The binder covered a patch of the tRNA(fMet)-specific endonuclease VapC, from an uncultured Sulfurovum species, where helices bearing hydrophobic and charged side chains met loop residues and a short stretch of strand. It was a 120-residue nanobody (VHH), and it reached this surface with all three of its binding loops (CDR1, CDR2 and CDR3) and part of its framework.

Target sequence: MSGSNNVLLDSNILIYLSQKKLSIDEVFEDNCKYFISIISYMEILSYNFTSREEENFIHKLLSLFEIIDITKNIADQVIKLKKQRKIKLPDAIIVATTLHKNMTLYTNDQQLHSVENLKTKFFSVTH

Starting binder: QVQLQESGGGLVQPGGSLRLSCTASESNFRIYFMGWYRQISGKERELVARIFTGVSNTDYSDSVKGRFTITRDNTKNTVYLQMNSLKRGDTAVYYCNAYYQRNGFLNSIWGQGTQVTVSS

Backbone model:
Amino acid sequence: MSGSNNVLLDSNILIYLSQKKLSIDEVFEDNCKYFISIISYMEILSYNFTSREEENFIHKLLSLFEIIDITKNIADQVIKLKKQRKIKLPDAIIVATTLHKNMTLYTNDQQLHSVENLKTKFFSVTH
Amino acid sequence: QVQLQESGGGLVQPGGSLRLSCTASESNFRIYFMGWYRQISGKERELVARIFTGVSNTDYSDSVKGRFTITRDNTKNTVYLQMNSLKRGDTAVYYCNAYYQRNGFLNSIWGQGTQVTVSS
Repeated sequence: MSGSNNVLLDSNILIYLSQKKLSIDEVFEDNCKYFISIISYMEILSYNFTSREEENFIHKLLSLFEIIDITKNIADQVIKLKKQRKIKLPDAIIVATTLHKNMTLYTNDQQLHSVENLKTKFFSVTH
Repeated sequence: QVQLQESGGGLVQPGGSLRLSCTASESNFRIYFMGWYRQISGKERELVARIFTGVSNTDYSDSVKGRFTITRDNTKNTVYLQMNSLKRGDTAVYYCNAYYQRNGFLNSIWGQGTQVTVSS
């Protein structure tokens, strides 16, 4: 059963894991395959980590994930999405990738709850 | 398949020490995290300590920081939990846990549990 066990992680979820604001147990579920978009890869590695421990952890996590490139089909879906709603380009790429690949998106952005057909799991981090 | 073999539990007086060990049957890059959880009677299972394979990163619950130390022997695929300054509140069943990946899918596996009792 592919599709339903395929999870796209947005950048903030991984950063919160590295900062211990989310625990491994909250995010990782049995029988799931984890992915990130190429945009999240760029955002995460551009992040200025404050500790070597955080940085080492995120590099370990990135080795677990399959990275999804922005294809023309995904780009076309991004364009359509941006014409339909006010959404920043990185978020539009994440949403379009999730929809195109029939995945579940793990995110802390509650604004995404309104996106049609988007399967999400929301994570709250205090402040 | 991955199997976990635990040892080291028992009865100890307050202030004493115990060392738990856990060995995973499968090698290396299929196992990403190993560690220990405990279940105190009447409570839900909670993380005690976790160590990441291939890096030195560790997690500890606040209740054990400074008293417990998790270490690993990657050549034997084994983790150790050194428990010092044990308190009556540390009495629990301690479970070894590992997260591993097979065909891209992440899964967890649990040991059978070992009783640690801190009593006078």

All structures and changes in binding described here were predicted by computer, and none was measured in the laboratory. Residues were numbered sequentially along each chain, not by an antibody scheme. Each design carried one swap and was compared with the template, meaning the best design up to that point.

The first design put serine in place of Asn107 in the binder's CDR3. The asparagine had rested against target Asn31 and hydrogen-bonded to its backbone. In simulations of the complex, the serine variant was predicted to bind less favorably than the template, and the swap was dropped. The variant could not be placed reliably on the target, so its contacts were unknown. Serine may have been too short to reach the backbone that the asparagine amide had engaged.

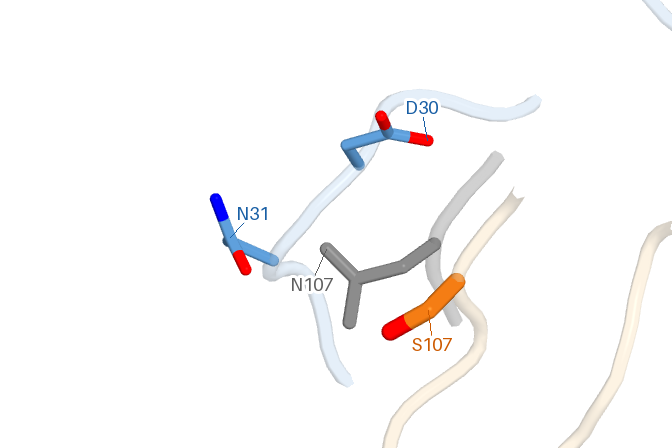
Serine (orange) in place of binder Asn107 (gray), with target Asp30 and Asn31 in blue. Each close-up shows one of several predicted models, with close polar atoms joined by dashes; the description keeps to bonds found in a majority of the models.

Aspartate was then tried in place of the same Asn107, the partner of target Asn31. The binder's predicted grip was thereby loosened, and asparagine stayed. Again no trustworthy arrangement of the complex emerged. Aspartate has nearly the shape of asparagine, but its charged side chain cannot donate a hydrogen bond and might have been repelled by target Asp30. Together, the two swaps suggested that the position needed both the reach and the neutral donor group of an amide.

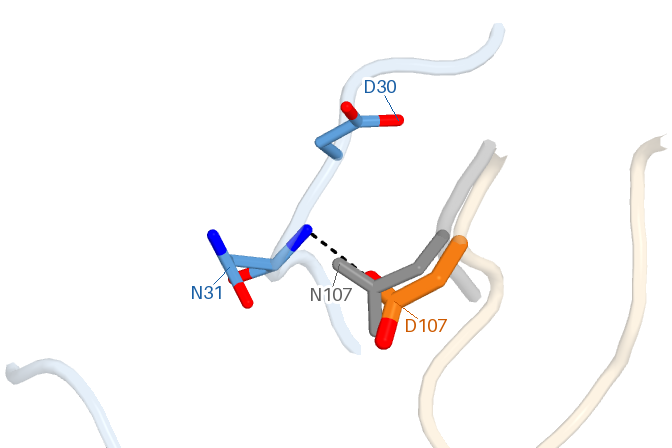
Aspartate in place of binder Asn107, with target Asp30 and Asn31.

In CDR2, aspartate was put in place of Ser56, which had made no lasting contact with the target. Relative to the template, the swap strengthened the modelled association, and this design became the new template. Asp56 found no regular partner either, so direct contacts did not explain the gain. A longer-range electrostatic effect or a change in the loop's preferred shape was possible.

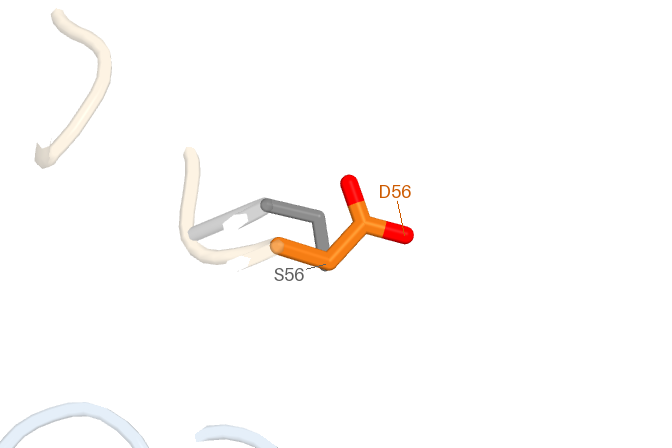
Aspartate in place of binder Ser56, with no target residue near enough to be drawn.

The next design had threonine in place of Tyr32, a CDR1 residue that lay against target Leu64. It was expected to bind about on par with the template and was not adopted. Thr32 still touched Leu64, and the neighboring binder residue Phe33 picked up a contact with that leucine. A smaller side chain apparently sufficed to cover this spot, perhaps with help from its neighbor.

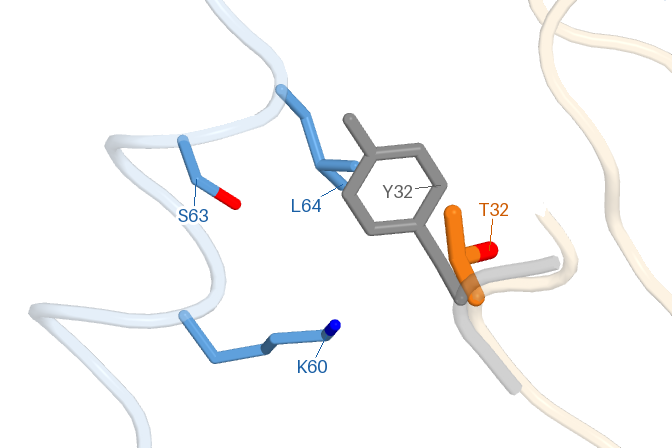
Threonine in place of binder Tyr32, with target Lys60, Ser63 and Leu64.

Tryptophan was introduced in place of Asp59 in CDR2, where the aspartate had leaned on target Lys20 and formed a salt bridge with it. Judged against the template, the variant's computed hold was looser, and it was set aside. Trp59 did not engage the target consistently, and Tyr37 in the binder's framework stopped packing against target Asp25. The likely cause was the loss of the charge pair, for which a bulky neutral ring offered no substitute.

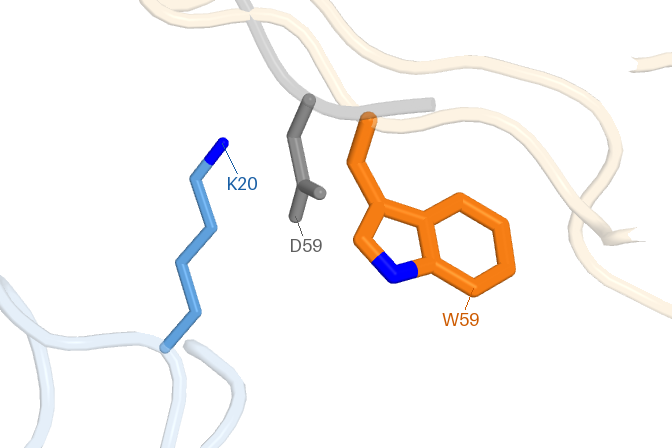
Tryptophan in place of binder Asp59, with target Lys20.

In CDR3, tyrosine was put in place of Phe105, whose ring lay along the target strand at Asn31, Cys32 and Lys33. In the simulated complex this variant was predicted to bind more favorably than the template, and Tyr105 was carried forward alongside Asp56. The new ring covered the same strand residues. Elsewhere, binder Asn57 gained a hydrogen bond to target Glu53, while binder Phe33 lost touch with target Phe28. The hydroxyl may have suited this rather polar stretch while preserving the ring's fit, although it showed no hydrogen bond of its own to the target.

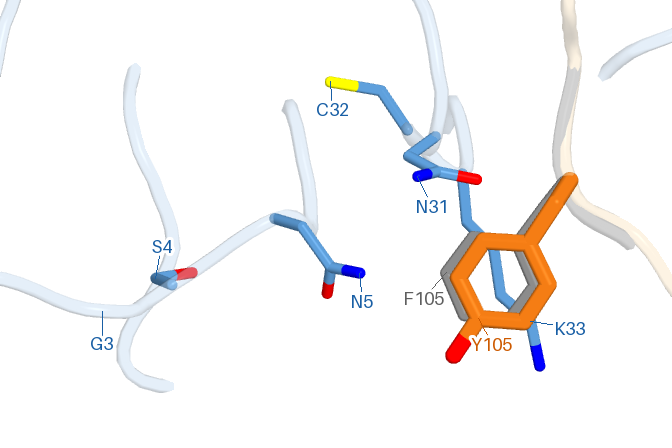
Tyrosine in place of binder Phe105, with target residues including Asn5, Asn31, Cys32 and Lys33.

The binder was next given methionine in place of Phe52, a CDR2 residue seated against Phe57, Lys60 and Leu61 on a target helix. Its predicted grip tightened, and the design took over as the template. Met52 kept the same partners. Around it, binder Tyr32 gained a hydrogen bond to the backbone of target Leu64, and binder Phe33 and Val55 came against target Leu61 and Asn56, respectively, though the recently gained bond from binder Asn57 to target Glu53 was lost. A flexible hydrophobic chain probably adapted to the helix better than a rigid ring, letting nearby residues settle closer.

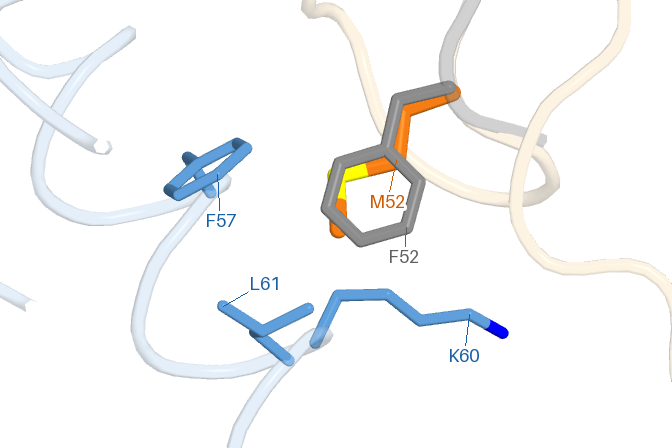
Methionine in place of binder Phe52, with target Phe57, Lys60 and Leu61.

Another design carried tryptophan in place of Tyr105, the CDR3 ring covering target Asn31, Cys32 and Lys33. Relative to the template, this weakened the computed association, so tyrosine was retained. Trp105 touched the same residues and also reached target Asn5, which left the decline without an obvious cause in the contacts. The larger indole may have fitted the strand less comfortably, and touching more of the target was evidently no guarantee of a better design.

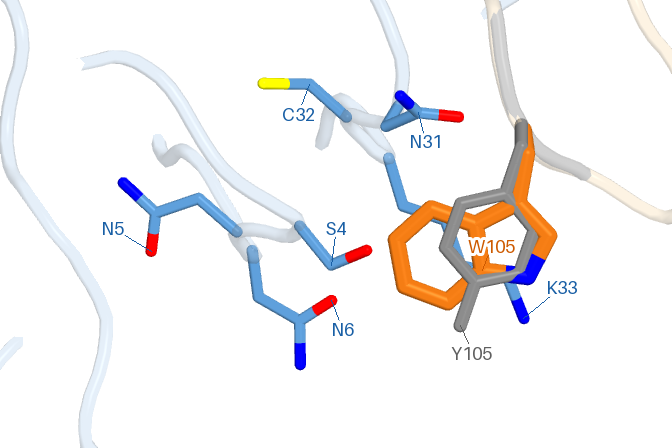
Tryptophan in place of binder Tyr105, with target residues including Asn5, Asn31, Cys32 and Lys33.

Valine was tried in place of Tyr99 in CDR3. The tyrosine had pressed against target Ile24 and Phe28 and formed a hydrogen bond with Asp25. The variant was expected to bind more weakly than the template and was discarded. Val99 had no persistent contact with the target. In addition, binder Phe33 parted from target Leu61, and binder Asn107 lost its bond to the backbone of target Asn31. Valine was presumably too short for a site where tyrosine had supplied both a hydrophobic ring and a polar tip.

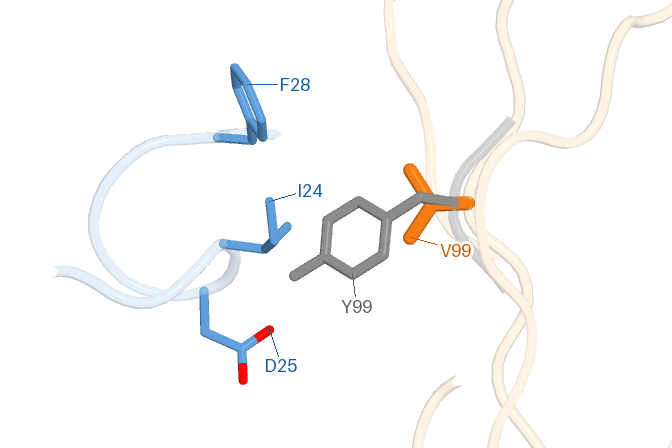
Valine in place of binder Tyr99, with target Ile24, Asp25 and Phe28.

Also in CDR3, serine was put in place of Leu106. The leucine side chain had nestled among target Phe28, Tyr34 and Leu64, while its backbone paired with that of Asn31 and Cys32. The variant's modelled hold was looser than that of the template, which remained unchanged. Ser106 preserved the backbone hydrogen bonds and still touched Tyr34, but no longer reached Phe28 or Leu64. This suggested that backbone pairing did only part of the work, and that filling the adjoining hydrophobic pocket also mattered.

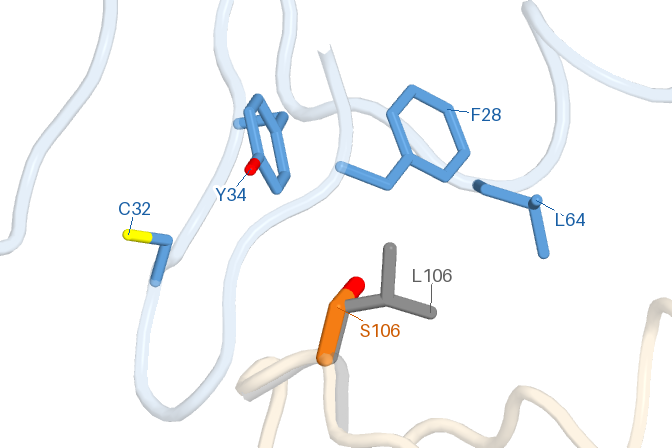
Serine in place of binder Leu106, with target Phe28, Cys32, Tyr34 and Leu64.

A further design had glycine in place of Asp59, the CDR2 residue salt-bridged to target Lys20. In simulations it was predicted to bind far less favorably than the template, and it was rejected. Gly59 made no stable contact, and the changes extended to CDR1: binder Tyr32 lost hydrogen bonds to target Ser63 and the Leu64 backbone, and binder Phe33 traded target Phe57 for Phe28. As with tryptophan, the missing salt bridge probably contributed. Glycine may also have made CDR2 more flexible and let the binder shift, which could account for the size of the loss.

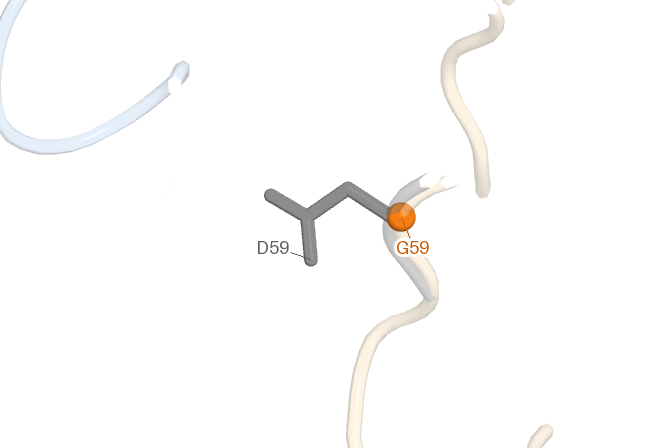
Glycine in place of binder Asp59, with the old binder laid onto the new pose and no target residue near enough to be drawn.

The binder was then altered with isoleucine in place of Val55, which sat in CDR2 against target Asn56 and Lys60. Its predicted grip stayed about as it was, and the template kept valine. Ile55 touched Asn56 but no longer Lys60. The two branched side chains seemed largely interchangeable here, perhaps because these polar neighbors offered little hydrophobic surface to an extra carbon.

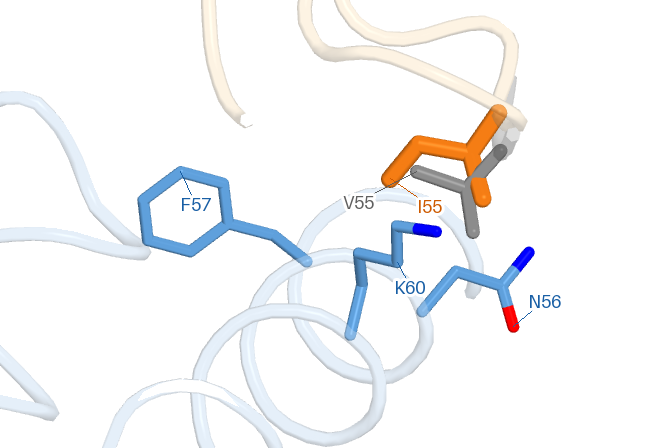
Isoleucine in place of binder Val55, with target Asn56, Phe57 and Lys60.

In CDR1, leucine was put in place of Phe33, whose ring had spanned target Ile24, Phe57 and Leu61. The swap weakened the modelled association relative to the template and was not kept. Leu33 reached only Ile24, and the adjacent binder residue Tyr32 lost its hydrogen bonds to target Ser63 and Leu64. Hydrophobic character alone appeared insufficient. The broad ring was probably needed to bridge these helical residues and to keep Tyr32 in position.

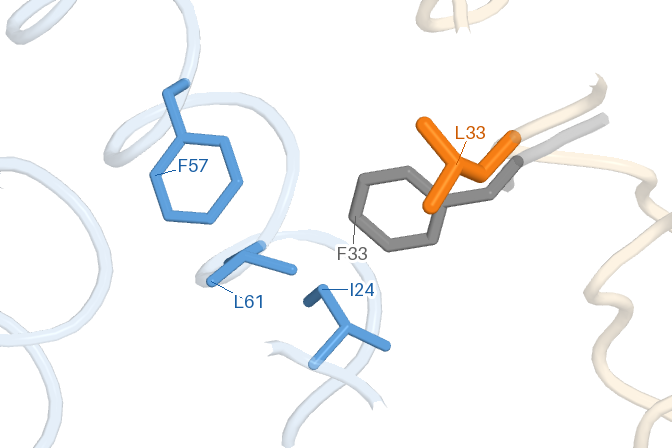
Leucine in place of binder Phe33, with target Ile24, Phe57 and Leu61.

Methionine was introduced in place of Thr53, a CDR2 residue that only grazed target Lys60 in the template. Binding was expected to be roughly on par with the template's, and the swap was not taken up. Met53 likewise did little more than brush the lysine. The side chain at this position seemed to lie mostly outside the interface, where added length made little difference.

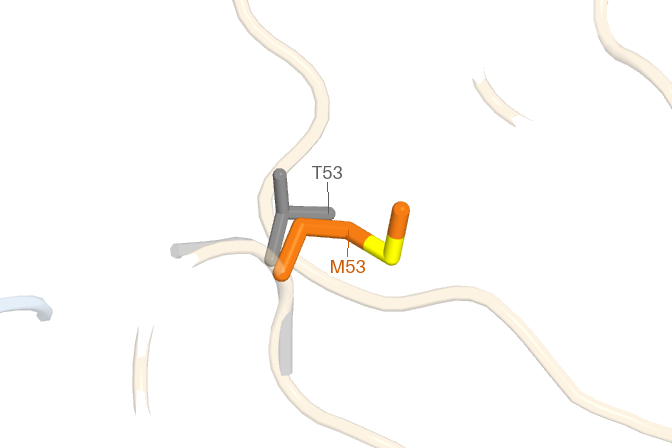
Methionine in place of binder Thr53, with no target residue near enough to be drawn.

Serine was tried in place of Thr58, a CDR2 residue that hydrogen-bonded through its backbone to target Lys20 and Glu53. Judged against the template, the computed hold was neither clearly firmer nor looser, and threonine remained. Ser58 made the same bonds. Because they came from the main chain, the threonine methyl group was probably dispensable.

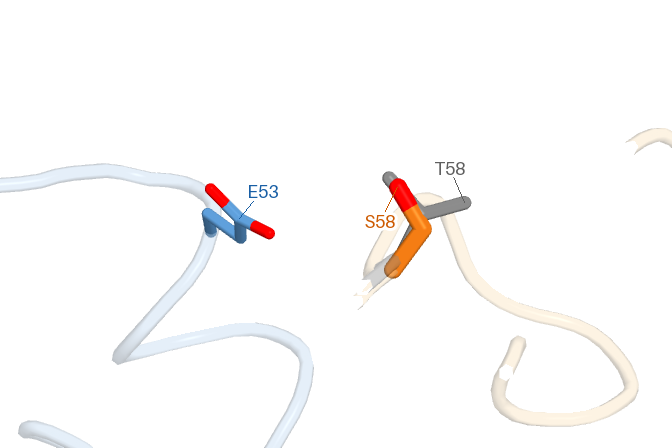
Serine in place of binder Thr58, with target Glu53.

The best design overall combined aspartate in place of Ser56, tyrosine in place of Phe105 and methionine in place of Phe52. It was predicted to bind far more favorably than the starting nanobody, and its interface was modelled with confidence.

Final binder: QVQLQESGGGLVQPGGSLRLSCTASESNFRIYFMGWYRQISGKERELVARIMTGVDNTDYSDSVKGRFTITRDNTKNTVYLQMNSLKRGDTAVYYCNAYYQRNGYLNSIWGQGTQVTVSS

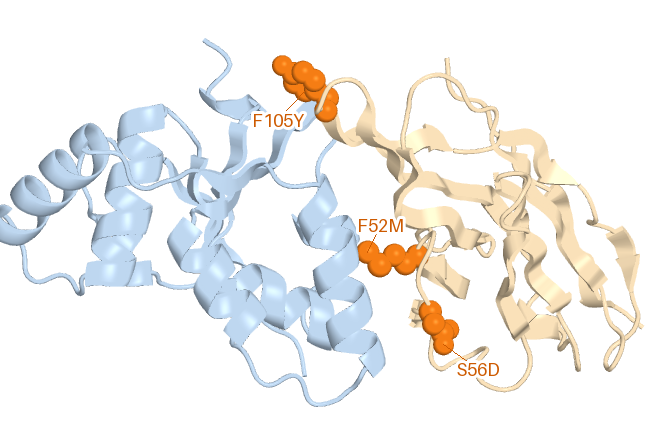
The whole final complex, with the target in pale blue, the binder in pale orange and the side chains that differ from the start as orange spheres.

Taken together, the predictions favored a binder that covered the target's hydrophobic residues with side chains of sufficient reach and suitable shape. On the binder, this meant an aromatic ring at position 33 across target Ile24, Phe57 and Leu61, a flexible methionine at 52 against the helix bearing Phe57 and Leu61, a tyrosine at 99 reaching target Ile24, Asp25 and Phe28, and a leucine at 106 among target Phe28, Tyr34 and Leu64. Along the target strand, the models preferred tyrosine at 105 over phenylalanine or tryptophan, and asparagine at 107 over serine or aspartate. They also favored aspartate at 59, paired with target Lys20, and aspartate at 56 for reasons the contacts did not reveal. Binder Tyr37 and Arg50 engaged target Asp25, and binder Asn57, Gln101 and Ser108 added hydrogen bonds, but none of these was varied.

Binder positions 32, 53, 55 and 58 tolerated the swaps tried without clear benefit. The changes to avoid, according to the predictions, were removing the charge at 59, especially with glycine, shrinking the side chains at 33, 99 or 106, giving up the amide at 107, and enlarging the ring at 105 to tryptophan.